# Interface mutations in a minibinder against a lasso peptide biosynthesis B2 protein

The target is the lasso peptide biosynthesis B2 protein from Isoptericola.

Target sequence: MSGADVARRAARRLGRVPVALGAAGRVLAAEALLRTTRLPTMARLMGTPLASRDDAASAVAGPLDLSDAEARRMRAVGRVLRLSPFGSTCLRRALCAGHALRRRGPRLVVGVAKRDGVVSAHAWLVVDGVNLDPDGSVEFLPLSLGEGSVTA

Starting binder: NKLKEEIIKLIKEIRKKQKKLNPKFKKFVEEILEFYEELIKDASEEELEKIKKILGLLKEAIEQYLNGKMSEKKFEFILFLMKYAYEAYRNQ

Computed backbone of the complex, before any changes:
């Protein structure tokens, strides 16, 4: 490996430090809220309130167009959570990703389903009408039961 | 209404199974059941179909936990999400 290659790798790593510190801040904030508040309040304070029934029902699979900055924040959240002593649960990932994307108006969805014969629960985001869910191949029943706005 | 009667029967079945749970989990399940008993009074038919599916999954989760097919952490997470989802509904 040449000295120029080493320098380029070092510069890329230094460019990731502020984004990593931001992600660590998100992870710590989510953990503090998990210990001091309930999920609806925590989701709202993280900038990703719980989705309405209509938001959850109308969301589709598909690519979400993220800017480079948004993608970097999302990747940093994933890395920090994997290293976190608190664990990388789907709820923690959704809350931290939601805060990282908070200007996009994300909504937190929670749901239940059967998966390989076993009941499970999951938390994920809806952003711009798109399910941001790495395990979106499983049909989860959203737990949101409020009435949506519907024309007769 | 037939669907409401089916849901009430399902709730009774769940109450029988929850007697085998420790007090913490029994309390969670009872709170969830009380919420749905109240909710079905005014629920649309579409909502009743969804509620029946949700409660069916709750019953299966209890069975899988009691039979050793589901970890305590996974069962607790299911109950946690179900509890807070209905709390969000109540606070709106």
């Amino acid at each position: 490996m040449s000295g120029a290659d080493v320098a380029r790798r070092a510069a890329r790593r230094l460019g990731r430090v502020p984004v990593a510190l931001g992600a660590a801040g998100r992870v710590l904030a989510a953990e503090a809220l998990l210990r001091t508040t309930r999920l609806p309040t925590m989701a709202r304070l993280m900038g990703t309130p719980l989705a309405s029934r209509d938001d959850a029902a109308s969301a589709v699979a598909g690519p979400l167009d993220l800017s480079d900055a948004e993608a970097r924040r999302m990747r940093a959240v994933g890395r920090v959570l994997r290293l976190s002593p608190f664990g990388s649960t789907c709820l923690r990932r959704a809350l931290c990703a939601g805060h990282a994307l908070r200007r996009r108006g994300p909504r937190l969805v929670v749901g239940v389903a059967k998966r390989d014969g076993v009941v499970s629960a999951h938390a994920w985001l809806v952003v711009d009408g798109v399910n941001l869910d790495p395990d979106g191949s499983v049909e989860f029943l959203p737990l949101s039961l409020g009435e949506g706005s519907v024309t007769a | 209404n037939k669907l409401k009667e089916e849901i009430i029967k399902l709730i009774k079945e769940i109450r029988k199974k929850q007697k085998k749970l420790n007090p913490k989990f029994k309390k969670f399940v009872e709170e969830i059941l009380e919420f749905y008993e109240e909710l079905i009074k005014d629920a649309s038919e579409e909502e009743l179909e969804k509620i029946k599916k949700i409660l069916g999954l709750l019953k299966e989760a209890i069975e899988q936990y009691l039979n050793g097919k589901m970890s305590e952490k996974k069962f607790e997470f299911i109950l946690f999400l179900m509890k807070y989802a209905y709390e969000a509904y109540r606070n709106q």

All structures and binding effects described here are model predictions, and experiments might show something different.

## Helices 3 and 4 of the binder

The first design carries E60F and Y84P. In the starting binder, Glu60 in helix 3 forms a salt bridge with target Lys114, and Tyr84 in helix 4 rests against target Arg38, Leu39 and Pro40. Predicted affinity decreases sharply, so the starting binder remains the incumbent. Phe60 touches target Lys114, Gly117 and Val119 but cannot pair charges, while Pro84 keeps only Leu39. Both the lost salt bridge and proline's tendency to disrupt helices may contribute.

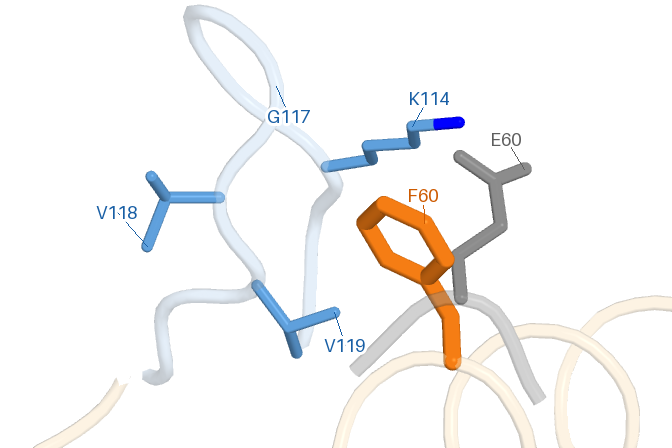
E60F, with the old side chain in gray, the new one in orange, and target Lys114, Gly117, Val118 and Val119 in blue. Only one of the repeated predictions is pictured each time, with dashes for its possible hydrogen bonds; the description keeps to bonds found in a majority of the models.

Design 2 makes I78L and Y89W in helix 4. Binder Ile78 lies against target Val119 and Ser120, whereas Tyr89 has no stable partner. The pair is inferior by the score and is dropped. Leu78 shifts to target Ala121, and Trp89 only grazes target Leu145, which probably fails to replace the isoleucine's packing.

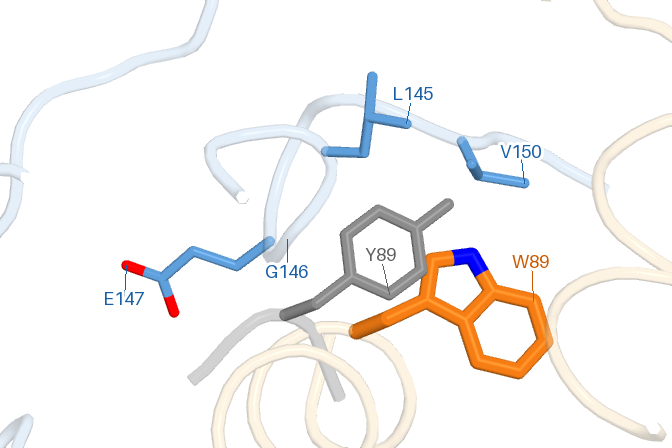
Y89W beside target Leu145, Gly146, Glu147 and Val150.

Design 3 combines K50Q and F77I. Binder Lys50, in helix 3, hydrogen-bonds to the backbone of target Pro142 and Ser144 and touches Leu145; binder Phe77, in helix 4, sits against target Cys90, Leu91 and Ala121. A large decrease in predicted affinity follows. Gln50 holds no lasting contact and Ile77 merely brushes target Thr89, suggesting that both shorter side chains fail to reach the former partners.

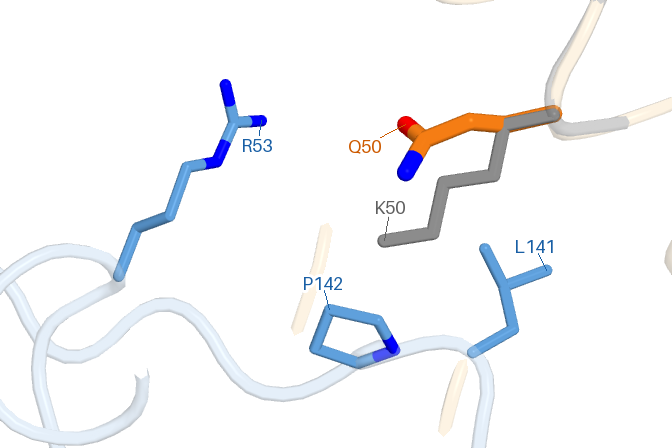
K50Q near target Arg53, Leu141 and Pro142, with the old binder overlaid on the new pose.

Y84N and A88G make up design 4. Binder Tyr84 covers target Arg38 through Pro40, and Ala88, one turn along, meets target Pro40 and Leu50. Predicted affinity is essentially unchanged, and the incumbent stays. Asn84 only skims target Thr37 through Pro40, and Gly88 hardly reaches Pro40. The aromatic ring at position 84 therefore seems dispensable, although the two mutations could offset each other.

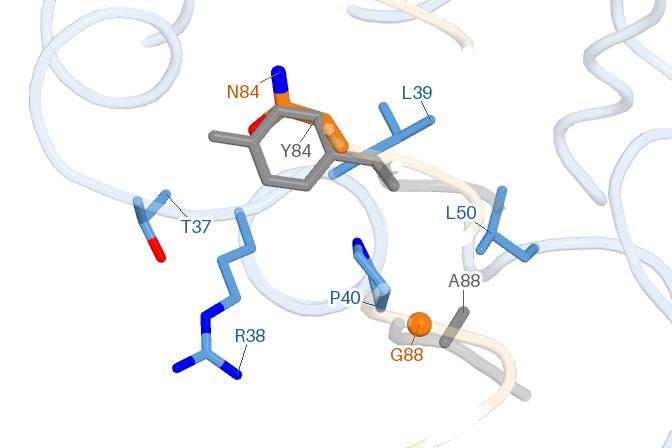
Y84N and A88G with target Thr37, Arg38, Leu39, Pro40 and Leu50.

Design 5 introduces L57I and I78V. Binder Leu57, in helix 3, spans target Val112, Ala113, Lys114 and Val119, and Ile78 meets target Val119 and Ser120. By the score, this design is inferior. Ile57 loses Lys114, and Val78 makes only faint contact with target Val112 and Ala121. Packing against these target strands appears to depend on shape as well as hydrophobicity.

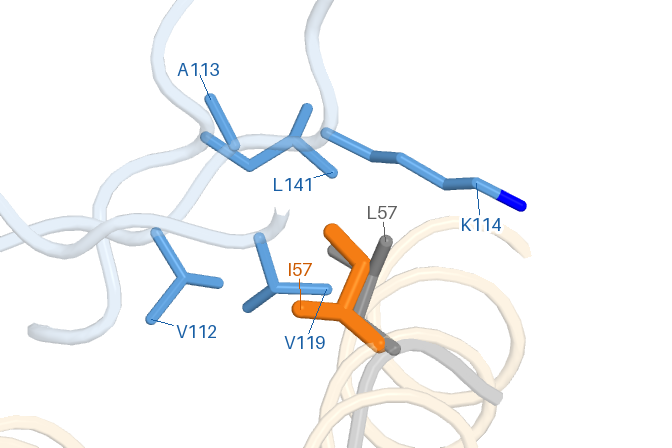
L57I among target Val112, Ala113, Lys114, Val119 and Leu141.

## Around target Leu145 and Val119

Design 6 carries Y36S, E47V, E87Q and Y89M. Binder Tyr36, in helix 2, lightly touches target Leu143 and Leu145, and Glu47 forms a salt bridge with target Arg53. Binder Glu87 grazes target Arg38, while Tyr89 has no regular partner. Predicted affinity decreases. Met89 now reaches target Leu145 and Gly146, but Ser36 and Gln87 disengage, and Val47 touches Arg53 without pairing its charge. The added packing apparently does not cover the combined losses.

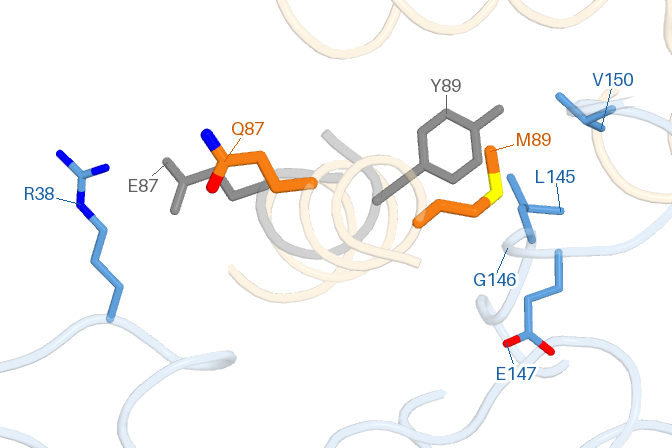
Y89M and E87Q with target Arg38, Leu145, Gly146 and Glu147.

In design 7, F35Y and A61S each add a hydroxyl group. Binder Phe35 just reaches target Leu145 from helix 2, and Ala61 sits against target Val119 from helix 3. The result is inferior by the score. Tyr35 has no persistent contact, Ser61 scarcely meets Val119, and binder Lys53 leaves target Leu141. Polar groups may be poorly suited to these nonpolar partners.

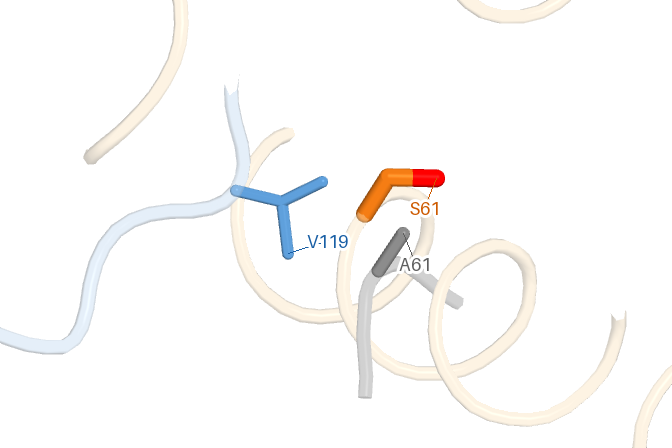
A61S next to target Val119.

Design 8 pairs L39V with K74Q. Binder Leu39, in helix 2, leans on target Leu145, and Lys74, in helix 4, on target Ser120. Relative to the incumbent, predicted affinity decreases. Neither replacement stays in contact with the target, plausibly because each is shorter than the original.

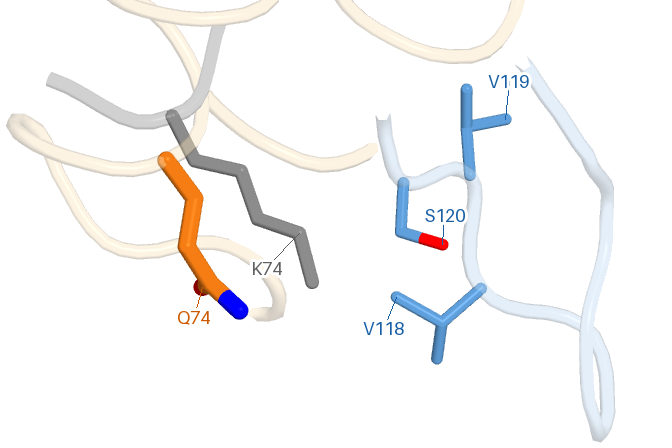
K74Q near target Val118, Val119 and Ser120.

## Target Arg38 and the strand surface

Design 9 makes M70L and Y84E. Binder Met70, in the loop before helix 4, touches target Val119, and Tyr84 lies on target Arg38 through Pro40. Predicted affinity increases, and this design becomes the incumbent. Glu84 forms a salt bridge with Arg38 and a hydrogen bond to the backbone of target Leu39, while Leu70 only brushes target Val118 and Val119. Elsewhere, binder Glu46 pairs with target Arg53. The polar contacts of Glu84 are a plausible explanation, but neither mutation is tested alone.

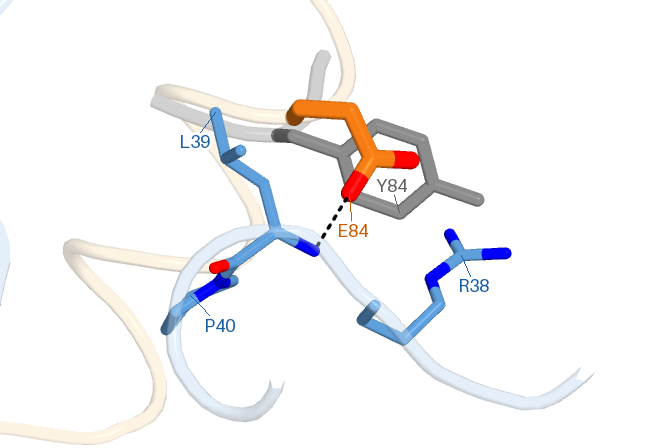
Y84E with target Arg38, Leu39 and Pro40.

Design 10 adds Q64D and F80E to this incumbent. Binder Gln64, in helix 3, hydrogen-bonds to the backbone of target Gly117 and Val119 and touches Val118; binder Phe80 grazes target Leu91. The design is far inferior by the score. Asp64 gains a salt bridge with target Lys114 but loses the Gly117 bond, and Glu80 finds no stable partner. Unlike an amide, a carboxylate cannot donate a hydrogen bond, and placing charge near Leu91 may also be costly.

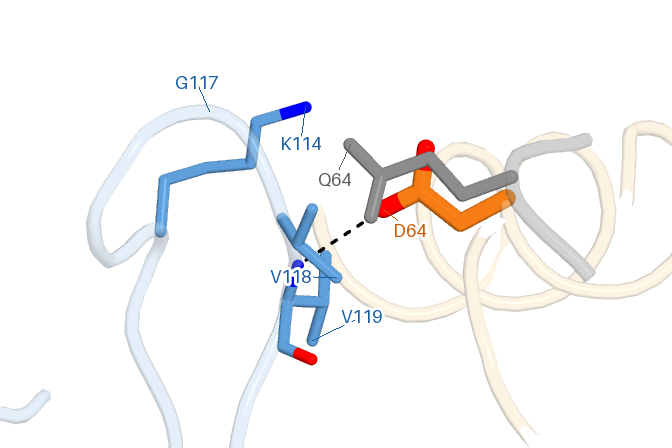
Q64D with target Lys114, Gly117, Val118 and Val119.

Design 11 combines L39Q, L57M, I78K and A88L. In the incumbent, Leu39 meets target Leu145, Leu57 covers target Val112 through Lys114, Ile78 meets target Val119 and Ser120, and Ala88 touches target Pro40. Predicted affinity decreases greatly. The binder cannot be placed reliably, so its new contacts are unknown. Polar side chains at the nonpolar positions 39 and 78 are one possible cause.

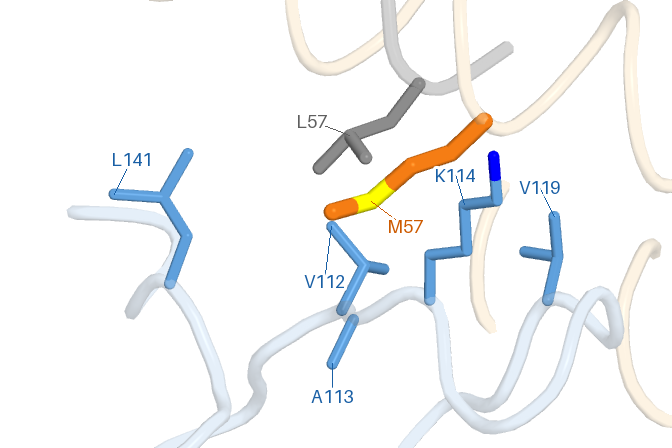
L57M with target Val112, Ala113, Lys114, Val119 and Leu141.

## Target Arg53 and the Leu141–Leu145 loop

Design 12 places E47L and K50Y in helix 3. Binder Glu47 now only skims target Arg53, Leu145 and Ser149, while Lys50 bonds to the backbone of target Pro142 and Ser144 and touches Leu145. The design is superior by the score, and both mutations are carried forward. Tyr50 retains the lysine's contacts and adds packing against target Arg53 and Leu141, whereas Leu47 remains peripheral. Tyrosine may suit this loop by combining a hydrogen-bonding tip with a broad ring, although its effect is not separated from that of E47L.

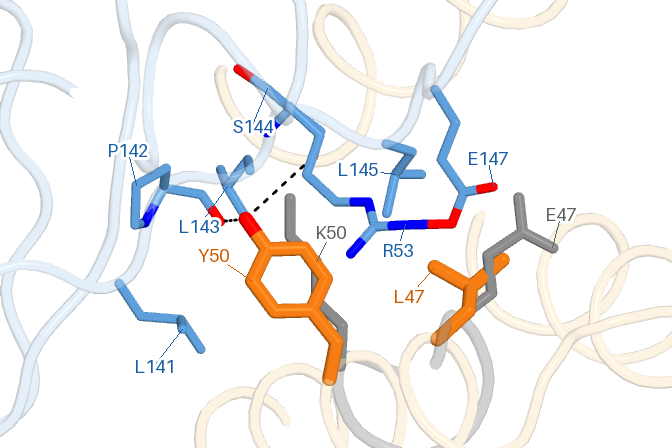
K50Y and E47L with target Arg53 and Leu141 through Leu145.

Design 13 carries F35M, E46L, I78L and E87N. Binder Phe35 rests on target Leu145 and Ile78 on target Val119 through Ala121, while Glu46 and Glu87 form salt bridges with target Arg53 and Arg38, respectively. The decrease in predicted affinity is large. Both bridges vanish, Met35 disengages, and Leu78 moves to target Val112 and Ala121. The lost charge pairs probably add to the cost of the altered packing.

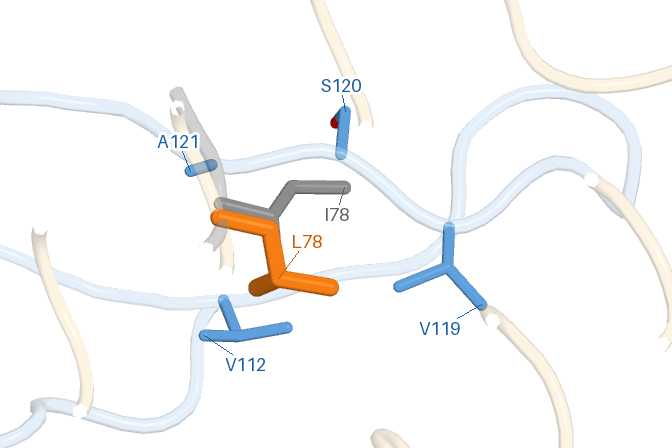
I78L among target Val112, Val119, Ser120 and Ala121.

## The target's Gly117 turn and other binder surfaces

Design 14 introduces F28D, Q64N, F80Y and M82F. Binder Phe28 has no stable target contact, and Gln64 bonds to the backbone of target Gly117 and Val119. Binder Phe80 grazes target Leu91, and Met82 touches target Val112 and Leu143. Predicted affinity increases, making this the incumbent. Asn64 preserves both backbone bonds, Asp28 stays unengaged, Tyr80 lightly touches target Leu34, Leu39 and Leu91, and Phe82 keeps only Leu143. These contacts do not clearly explain the gain.

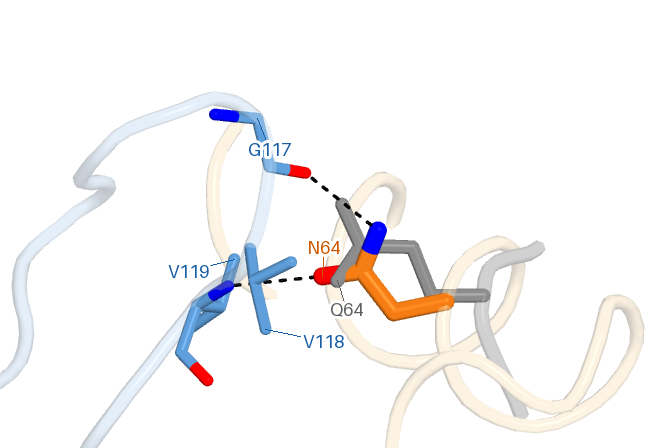
Q64N beside target Gly117, Val118 and Val119.

Design 15 makes K17L in helix 1 and I62V in helix 3, where neither original residue holds a contact with the target. It is comparable to the incumbent by the score and is not kept. The replacements also stay out of the interface, which likely accounts for the lack of change.

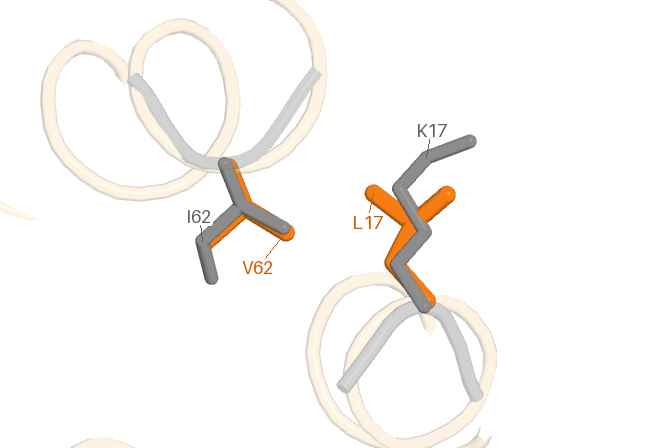
K17L and I62V, with no target residue near enough to draw.

Design 16 combines Y50F, A61K, F77L and E87G. Binder Tyr50 bonds to the backbone of target Pro142 and Ser144, Ala61 meets target Val119, Phe77 sits against target Cys90, Leu91 and Ala121, and Glu87 pairs with target Arg38. By the score, the design is far inferior. No dependable binding mode emerges, so any explanation is tentative. Phe50 lacks tyrosine's hydroxyl, Lys61 may crowd Val119, Leu77 has no ring, and Gly87 gives up a charge and may loosen helix 4.

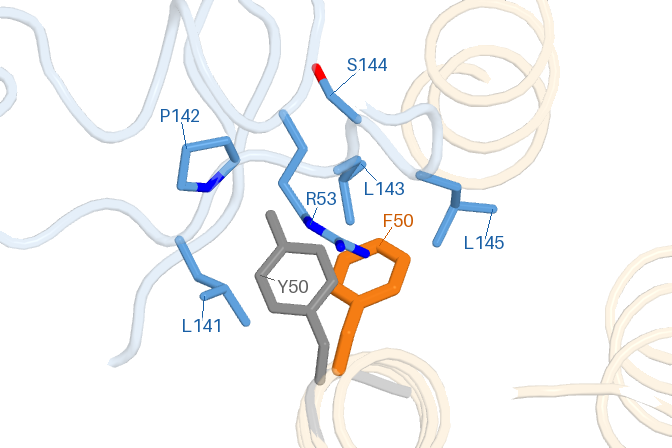
Y50F overlaid on the earlier design's pose, with target Arg53 and Leu141 through Leu145.

## The interface as a whole

Design 14 is the best overall, with F28D, E47L, K50Y, Q64N, M70L, F80Y, M82F and Y84E. Its predicted affinity is far higher than that of the starting binder, and its interface is modelled with confidence.

Final binder: NKLKEEIIKLIKEIRKKQKKLNPKFKKDVEEILEFYEELIKDASEELLEYIKKILGLLKEAIENYLNGKLSEKKFEFILYLFKEAYEAYRNQ

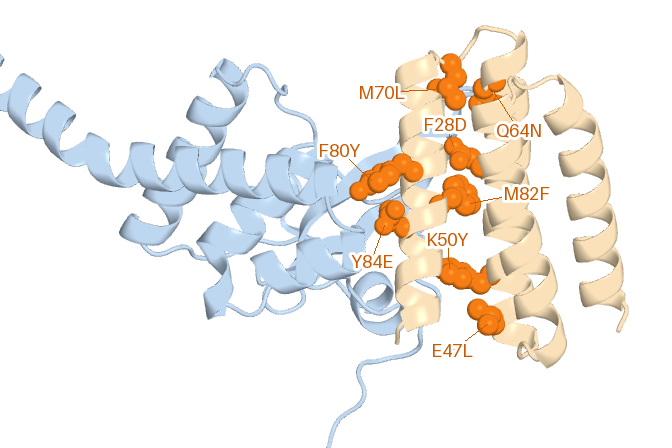
The final complex, with the target in pale blue, the binder in pale orange and the mutated side chains as orange spheres.

The predictions favor a closely fitted nonpolar surface bordered by specific polar contacts, although mutations come in groups and preferences at single positions remain inferences. Binder Leu57, Ala61, Ile78 and Leu81 cover the target strands at Val110, Val112 and Val119, and the ring of binder Phe77 meets target Cys90, Leu91 and Ala121. Binder Ile54, Phe82 and Ala85 surround target Leu143, while binder Phe35, Tyr36, Leu39 and Tyr89 gather around target Leu145.

For the polar contacts, the predictions favor tyrosine at binder position 50, bonded to the backbone of target Pro142 and Ser144, and a neutral amide at 64, bonded to that of target Gly117 and Val119. They also favor glutamates at 60, facing target Lys114, and at 84 and 87, facing target Arg38. They disfavor designs that replace binder Ile78 or Phe77, shorten Leu39, put larger or polar residues at 61, put acids at 64 and 80 together, or introduce proline into helix 4.